The target is a bacterial DUF2116 family Zn-ribbon domain-containing protein. Its site, approached here by a nanobody, spans several strands and the neighboring loops and helices. Every structure below is modeled, and every verdict on binding is a prediction drawn from that model rather than a measurement.

Target sequence: MKKCPVCESVIVGRTDKKFCSAKCKSVHQYETRQQTEAFYLEVDRQLKINRKILKTYNYKGYTTVRKSALLNDGFNPGFFTHYWKNSRGDVYFFVYDYGFLDLKKSGKNKYLIVQWQEYMRK

Starting nanobody: EVKLVESGGGLVQPGGSLRLSCAASGFTSDIMVLGWYRQTPGKQRDLVADIINDDYLIYGDSVKGRFTISRDNTKNTVYLQMNSLKPEDTAVYYCAAILDRNLNHEYWGQGTQVTVSS

Backbone model:
Amino acid sequence: MKKCPVCESVIVGRTDKKFCSAKCKSVHQYETRQQTEAFYLEVDRQLKINRKILKTYNYKGYTTVRKSALLNDGFNPGFFTHYWKNSRGDVYFFVYDYGFLDLKKSGKNKYLIVQWQEYMRK
Amino acid sequence: EVKLVESGGGLVQPGGSLRLSCAASGFTSDIMVLGWYRQTPGKQRDLVADIINDDYLIYGDSVKGRFTISRDNTKNTVYLQMNSLKPEDTAVYYCAAILDRNLNHEYWGQGTQVTVSS
Repeated sequence: MKKCPVCESVIVGRTDKKFCSAKCKSVHQYETRQQTEAFYLEVDRQLKINRKILKTYNYKGYTTVRKSALLNDGFNPGFFTHYWKNSRGDVYFFVYDYGFLDLKKSGKNKYLIVQWQEYMRK
Repeated sequence: EVKLVESGGGLVQPGGSLRLSCAASGFTSDIMVLGWYRQTPGKQRDLVADIINDDYLIYGDSVKGRFTISRDNTKNTVYLQMNSLKPEDTAVYYCAAILDRNLNHEYWGQGTQVTVSS
């Protein structure tokens, strides 16, 4: 006697039928994606949050902002997509088209927020 | 004392070129922002071009592709190469700086007049 893995109802029909209904098949597929894709979805969500925050502050093509202000908005500097290194070796981390540079070398508790420029492409 | 001195302004025909220079002296810390702004009577100063953190460059929309900002770090001099000049580029051009030690304080030069007219 086979039971549906989603609702535990007895499965009636062909021996290769795995779910009692199309609804239960769809629920199983959704739940499997949440389990197997959890880290990808976590990263994707944080990247979207980070980009939105950086865009909000960058209204003039650059802005300096206190790290605490960004962190309070939900910014997480560990999540970025790529980087650009300037001629002095400073590493600008980008979340898609908006970027940030830690001004720690200058003794400041701030980020420099920038926007991607075509000359950064190489 | 921090001092910014512009030079290179003048009268030029439409389609012509000018090169502005700004000599910066008296700095007690590294320069975070060094660039050019312009102003016509009755209007606010508009961004022309900035160099931020030595080599992050931004331009005003109306000058992209025509103007080029550059810097000689050995002399703390910033240049603005202005090509394909239009009558709309007529303004007083100001050099401006923000120092690393105080990101809230802007230093300004006295300005140099650029006039584009036939």

Numbering is sequential along each chain, not by an antibody scheme. Of the nanobody's three binding loops, CDR2 makes most of the starting contacts, reaching the target's Tyr62, a polar stretch from Asn86 to Tyr92, and a patch around Val114 and Met120. Each step makes one or more swaps in the baseline, the best design so far.

## Step 1: Positions 57 and 100

Problem: What follows from L57V in CDR2 together with D100S in CDR3?

Solution: The variant is about level in silico, so the baseline stays. Val57 keeps leucine's packing and backbone hydrogen bond with target Tyr119, while Ser100 gives up aspartate's hydrogen bond to target Ser106. That bond seems to matter little.

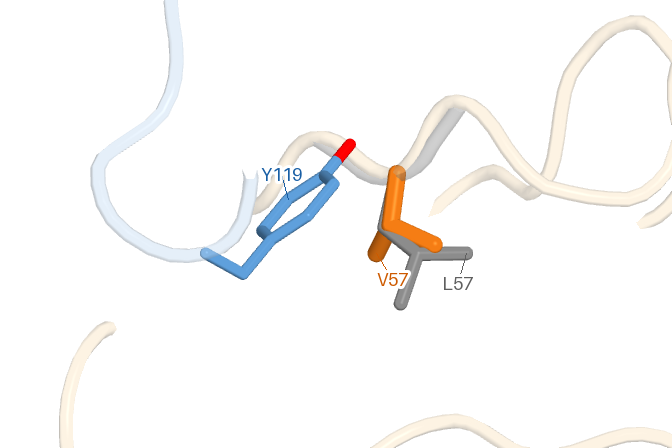
L57V beside target Tyr119, with the old side chain in gray, the new one in orange and the target in blue. Throughout, dashed lines are the polar contacts of just the one model drawn; the description keeps to bonds found in a majority of the models.

## Step 2: Position 98

Problem: How does I98F in CDR3 fare?

Solution: It underperforms in silico and is dropped. Ile98 only grazes target Tyr62, and phenylalanine finds no lasting partner. Binder Asp55 loses its hydrogen bonds to target Ser87, and binder Leu103 leaves target Thr64, suggesting that the ring disturbs the interface indirectly.

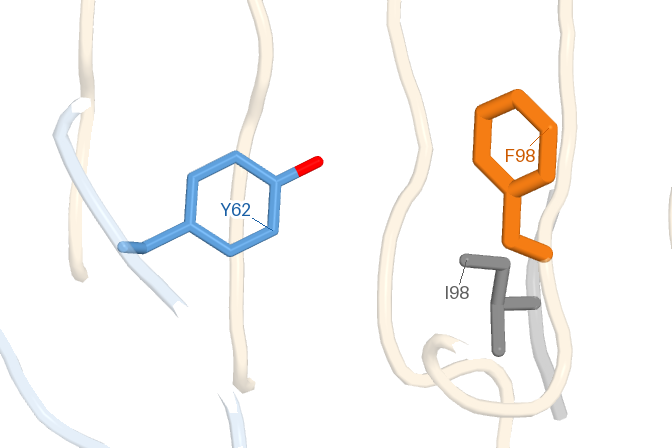
I98F shown with target Tyr62.

## Step 3: Position 53

Problem: What does N53W do in CDR2?

Solution: It brings a large predicted loss and is rejected. Asn53 hydrogen-bonds to target Arg88, Asp90 and Tyr92, whereas the tryptophan variant cannot be placed reliably. A bulky, rigid ring probably fits poorly among these polar groups.

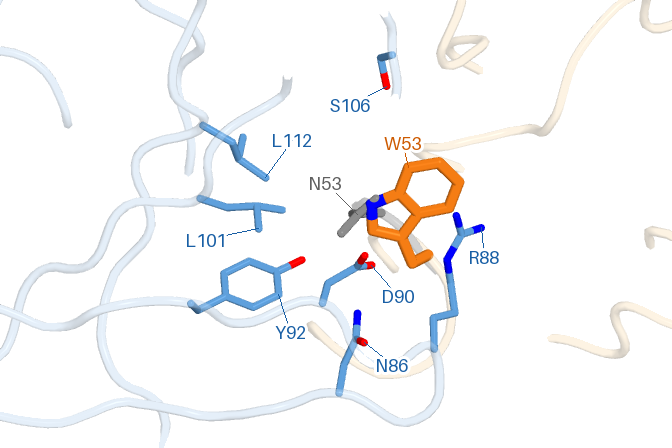
N53W among target residues including Arg88, Asp90 and Tyr92.

## Step 4: Positions 56 and 100

Problem: How do Y56W in CDR2 and D100W in CDR3 compare with the baseline?

Solution: The calculation disfavors the pair, and neither is kept. Tyr56 hydrogen-bonds to the target backbone at Gly61 and Gln115; Trp56 instead bonds to Tyr92 and lies against Trp84 and Phe94. Trp100 trades a bond to target Ser106 for contact with target Leu103. The added packing may not repay the lost polar contacts, though neither swap is tested alone.

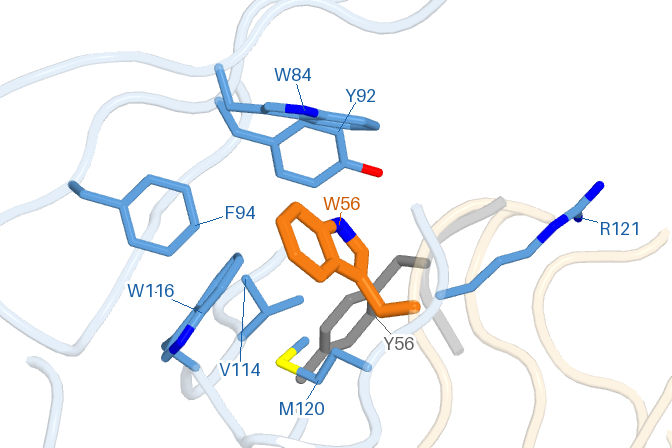
Y56W with target residues including Trp84, Tyr92, Phe94 and Val114.

## Step 5: Position 55

Problem: What is the effect of D55Y in CDR2?

Solution: It outperforms in silico and becomes the baseline. Asp55 touches target Asn86 and hydrogen-bonds to Ser87; Tyr55 rests against both Asn86 and Arg88. An aromatic face suits flat amide and guanidinium groups, which may outweigh losing the Ser87 bonds and those from binder Asn53's side chain to target Arg88 and Asp90.

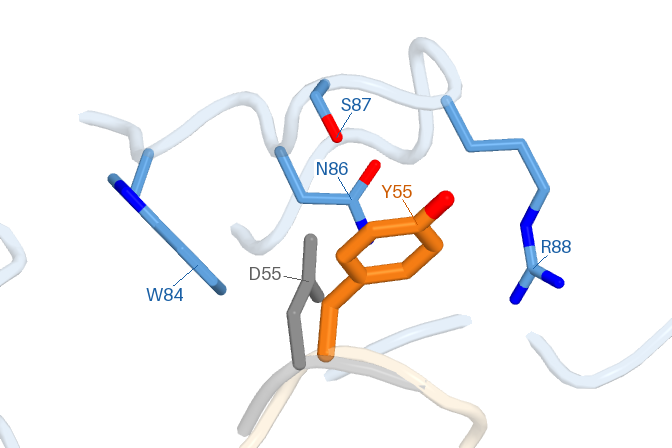
D55Y beside target Trp84, Asn86, Ser87 and Arg88.

## Step 6: Positions 101 and 103

Problem: What happens when CDR3 takes both R101V and L103E?

Solution: The result is a predicted gain, and both swaps carry forward. Arg101 hardly reaches target Lys108, whereas Val101 settles against target Tyr62 and Thr64. Glu103 surrenders leucine's contact with Thr64, but binder Asn102 gains a hydrogen bond to that residue's backbone. Compact valine may seat the loop better, although the two effects are not separated.

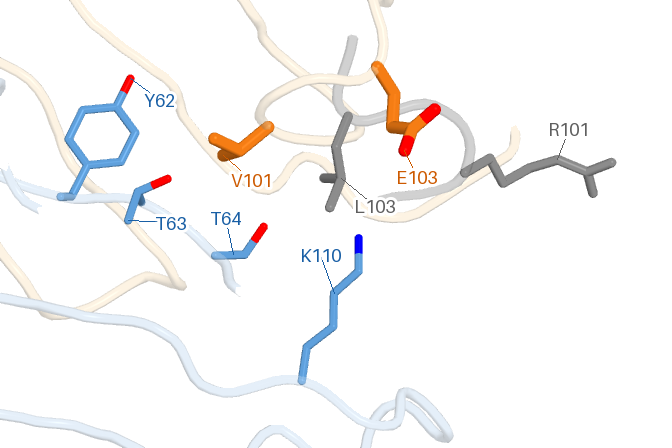
R101V and L103E, with the old binder overlaid on the new pose, near target Tyr62, Thr63, Thr64 and Lys110.

## Step 7: Positions 53 and 102

Problem: Where does N53G in CDR2, with N102D in CDR3, leave the design?

Solution: It is strongly disfavored by the calculation, and the baseline holds. Gly53 loses asparagine's contacts with target Arg88, Tyr92 and Leu112. Asp102 exchanges a bond to target Thr63 for a salt bridge with Lys110. Glycine may loosen CDR2, but either swap could contribute.

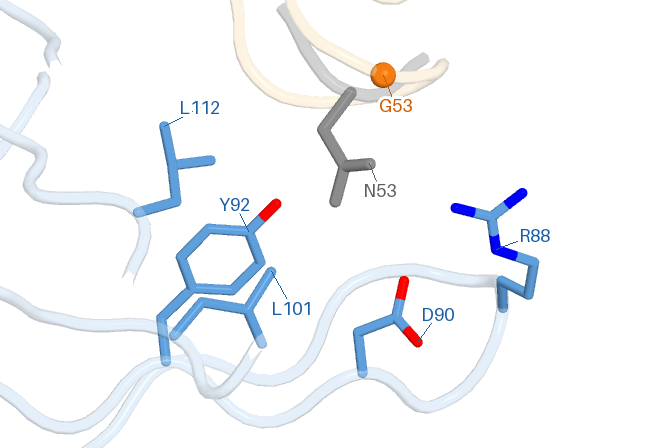
N53G with target residues including Arg88, Tyr92 and Leu112.

## Step 8: Positions 33 and 55

Problem: What comes of combining V33I in CDR1 with Y55D in CDR2?

Solution: A large predicted loss rules the pair out. Ile33 touches target Tyr62 just as valine does. Asp55 hydrogen-bonds to target Asn86 but lacks tyrosine's packing against Arg88. This agrees with step 5, though the larger residue at 33 may add its own cost.

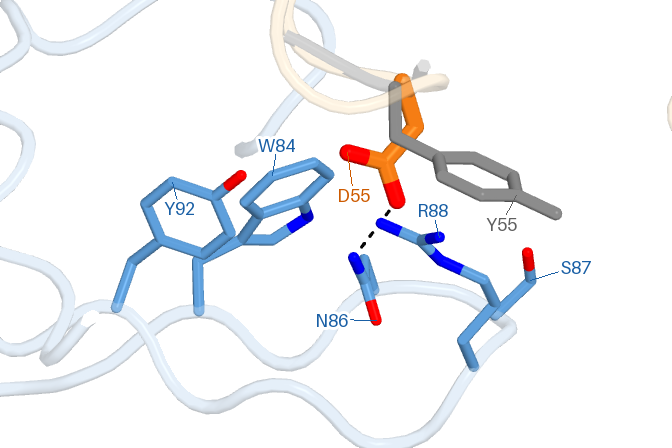
Y55D near target residues including Asn86, Ser87 and Arg88.

## Step 9: Position 32

Problem: How does the design respond to M32F in CDR1?

Solution: The prediction is essentially unchanged, so methionine stays. Met32 contacts target Leu103, while Phe32 contacts Thr64 instead. Binder Val101 also leaves target Tyr62, and binder Asn102 loses its bond to the Thr64 backbone, so gains and losses may cancel.

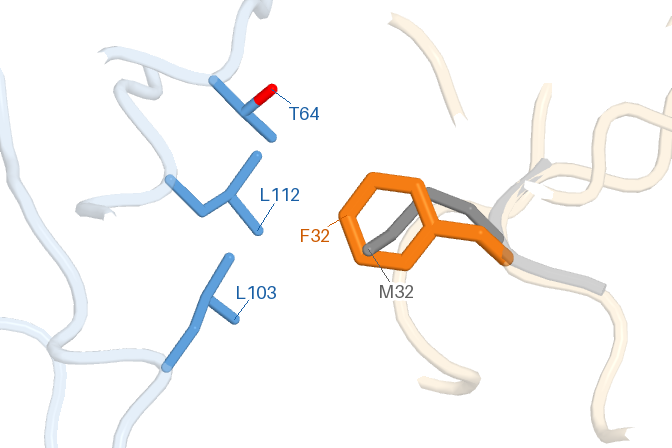
M32F with target Thr64, Leu103 and Leu112.

## Step 10: Positions 58 and 101

Problem: What results from I58N in CDR2 plus V101I in CDR3?

Solution: The variant underperforms by a wide margin in silico and is discarded. Ile58 leans on target Tyr62, which polar Asn58 only brushes. Ile101 retains valine's partners and adds target Thr63. Lost hydrophobic cover on Tyr62 is a plausible cause, but the pairing leaves this unproven.

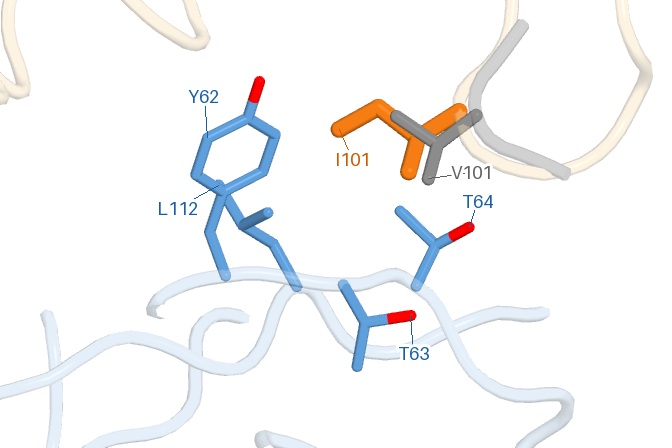
V101I beside target Tyr62, Thr63, Thr64 and Leu112.

## Step 11: Positions 32 and 103

Problem: How does M32F in CDR1 fare alongside E103L in CDR3?

Solution: The calculation favors this pair, which becomes the baseline. Glu103 scarcely meets target Lys110, whereas leucine there lies against target Tyr62 and Thr63. Phe32 keeps methionine's contact with target Leu103 and adds Thr64. Since M32F alone makes little difference, the gain likely comes from the restored leucine or from the two nonpolar side chains together.

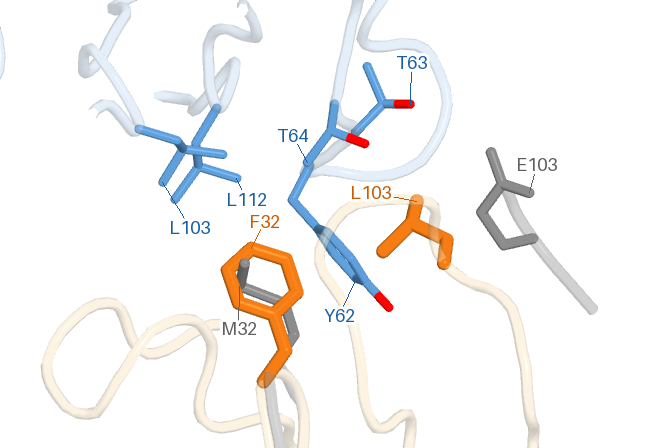
E103L and M32F, with the old binder overlaid on the new pose, near target Tyr62, Thr63, Thr64 and Leu103.

## Step 12: Positions 55 and 56

Problem: What do the adjacent CDR2 swaps Y55I and Y56F produce?

Solution: They produce a large predicted loss and are set aside. No dependable pose emerges, so the new contacts are unknown. The swaps remove both the ring that meets target Asn86 and Arg88 and the hydroxyl suited to bonding with the target backbone at Gly61 and Gln115. Either could matter.

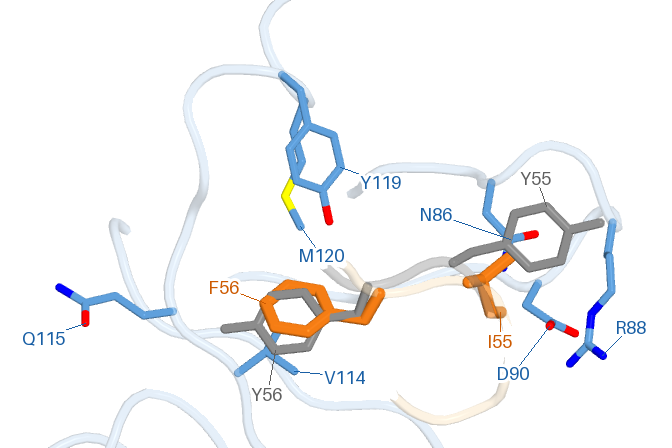
Y55I and Y56F with target residues including Asn86, Arg88, Val114 and Gln115.

## Step 13: Position 52

Problem: What is the outcome of I52Y in CDR2?

Solution: The calculation strongly disfavors it, and isoleucine remains. Ile52 nestles against target Tyr62 and Leu112, while the tyrosine variant has no trustworthy placement. The space is probably too tight for a long aromatic side chain.

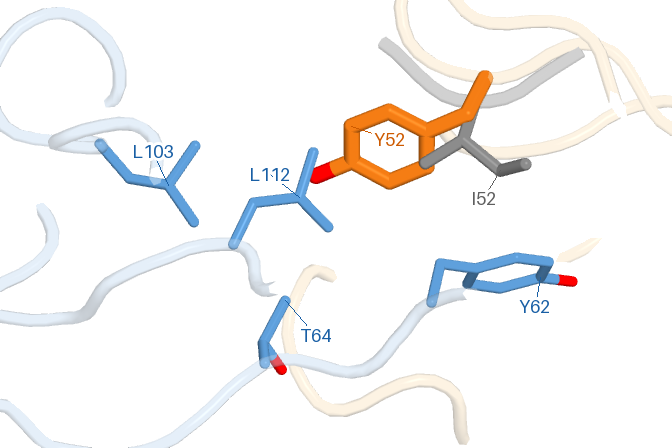
I52Y with target Tyr62, Thr64, Leu103 and Leu112.

## Step 14: Positions 33 and 102

Problem: How do V33Y in CDR1 and N102W in CDR3 perform together?

Solution: They underperform severely in silico and are not adopted. In the baseline, Val33 touches target Tyr62 and Asn102 hydrogen-bonds to target Lys110. Both replacements are much larger, so crowding is plausible, but the pose is too uncertain to show it.

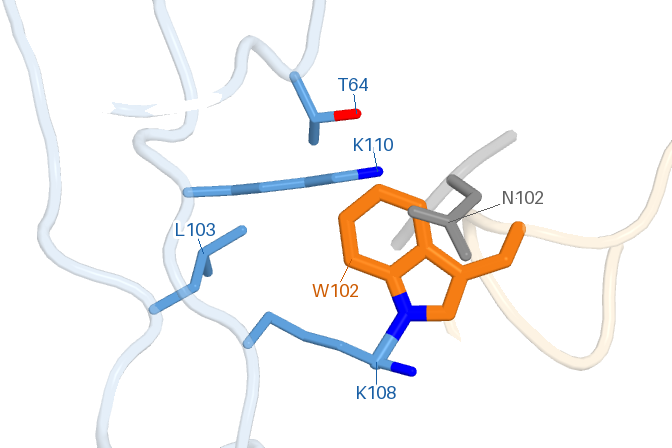
N102W near target Thr64, Leu103, Lys108 and Lys110.

## Step 15: Positions 55 and 56

Problem: What happens when CDR2 carries Y55S with Y56F?

Solution: The predicted loss is large, so both tyrosines stay. Ser55 hydrogen-bonds to target Asn86 and Tyr92 but no longer covers Arg88. Phe56 keeps tyrosine's packing partners yet loses the bonds to the target backbone at Gly61 and Gln115. The missing ring, the missing hydroxyl or both may be responsible.

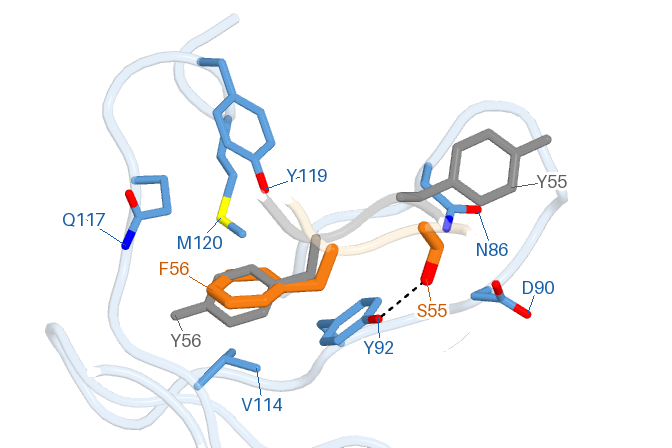
Y55S and Y56F with target residues including Asn86, Tyr92, Val114 and Met120.

## Step 16: Position 53

Problem: How does N53E in CDR2 compare with the baseline?

Solution: The two roughly tie in silico, and asparagine is retained. Glu53 preserves the backbone hydrogen bond to target Arg88, adds a salt bridge to it and touches target Leu103. It also brings negative charge near target Asp90, which may offset those benefits.

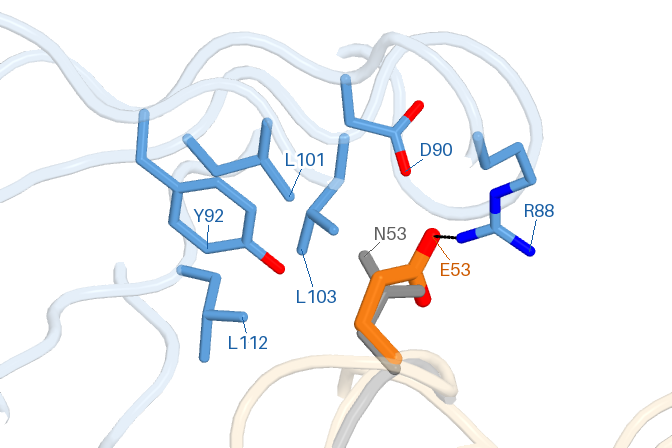
N53E among target residues including Arg88, Asp90 and Leu103.

## The resulting design

The best design overall comes from step 11 and far outperforms the start in silico, with a confidently modeled interface. Its net swaps are M32F, D55Y and R101V.

Final nanobody: EVKLVESGGGLVQPGGSLRLSCAASGFTSDIFVLGWYRQTPGKQRDLVADIINDYYLIYGDSVKGRFTISRDNTKNTVYLQMNSLKPEDTAVYYCAAILDVNLNHEYWGQGTQVTVSS

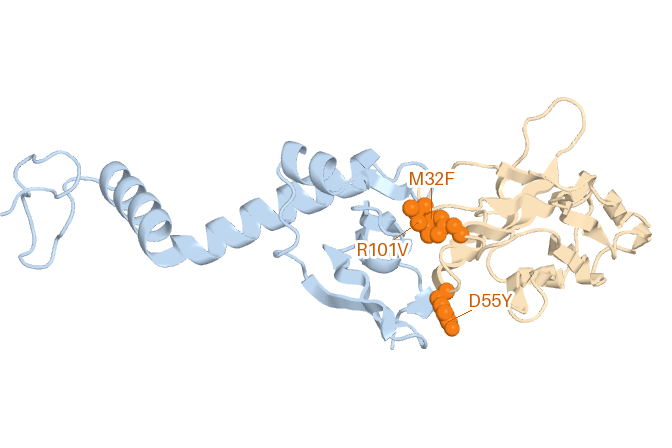
The final complex, with the target in pale blue, the binder in pale orange and the side chains changed by M32F, D55Y and R101V as orange spheres.

## What this target wants

The predictions favor an interface carried by CDR2. Binder Tyr55 lays a ring against target Asn86 and Arg88, while binder Asp54 supplies a salt bridge to Arg88. Binder Tyr56 combines packing near target Val114 and Met120 with hydrogen bonds to the target backbone. Position 53 accepts a medium-sized polar residue, asparagine or glutamate, and position 57 meets target Tyr119 with leucine or valine.

Around target Tyr62, Thr64 and Leu103, the calculation prefers fitted nonpolar side chains: the binder's Val33, Ile52, Ile58 and Val101, with Phe32 and Leu103 in combination.

The predictions argue against large aromatics at binder positions 52, 53 and 98. With less certainty, because the evidence comes from paired swaps, they also discourage replacing Tyr55 or Tyr56, enlarging Val33, making position 58 polar, or reducing position 53 to glycine.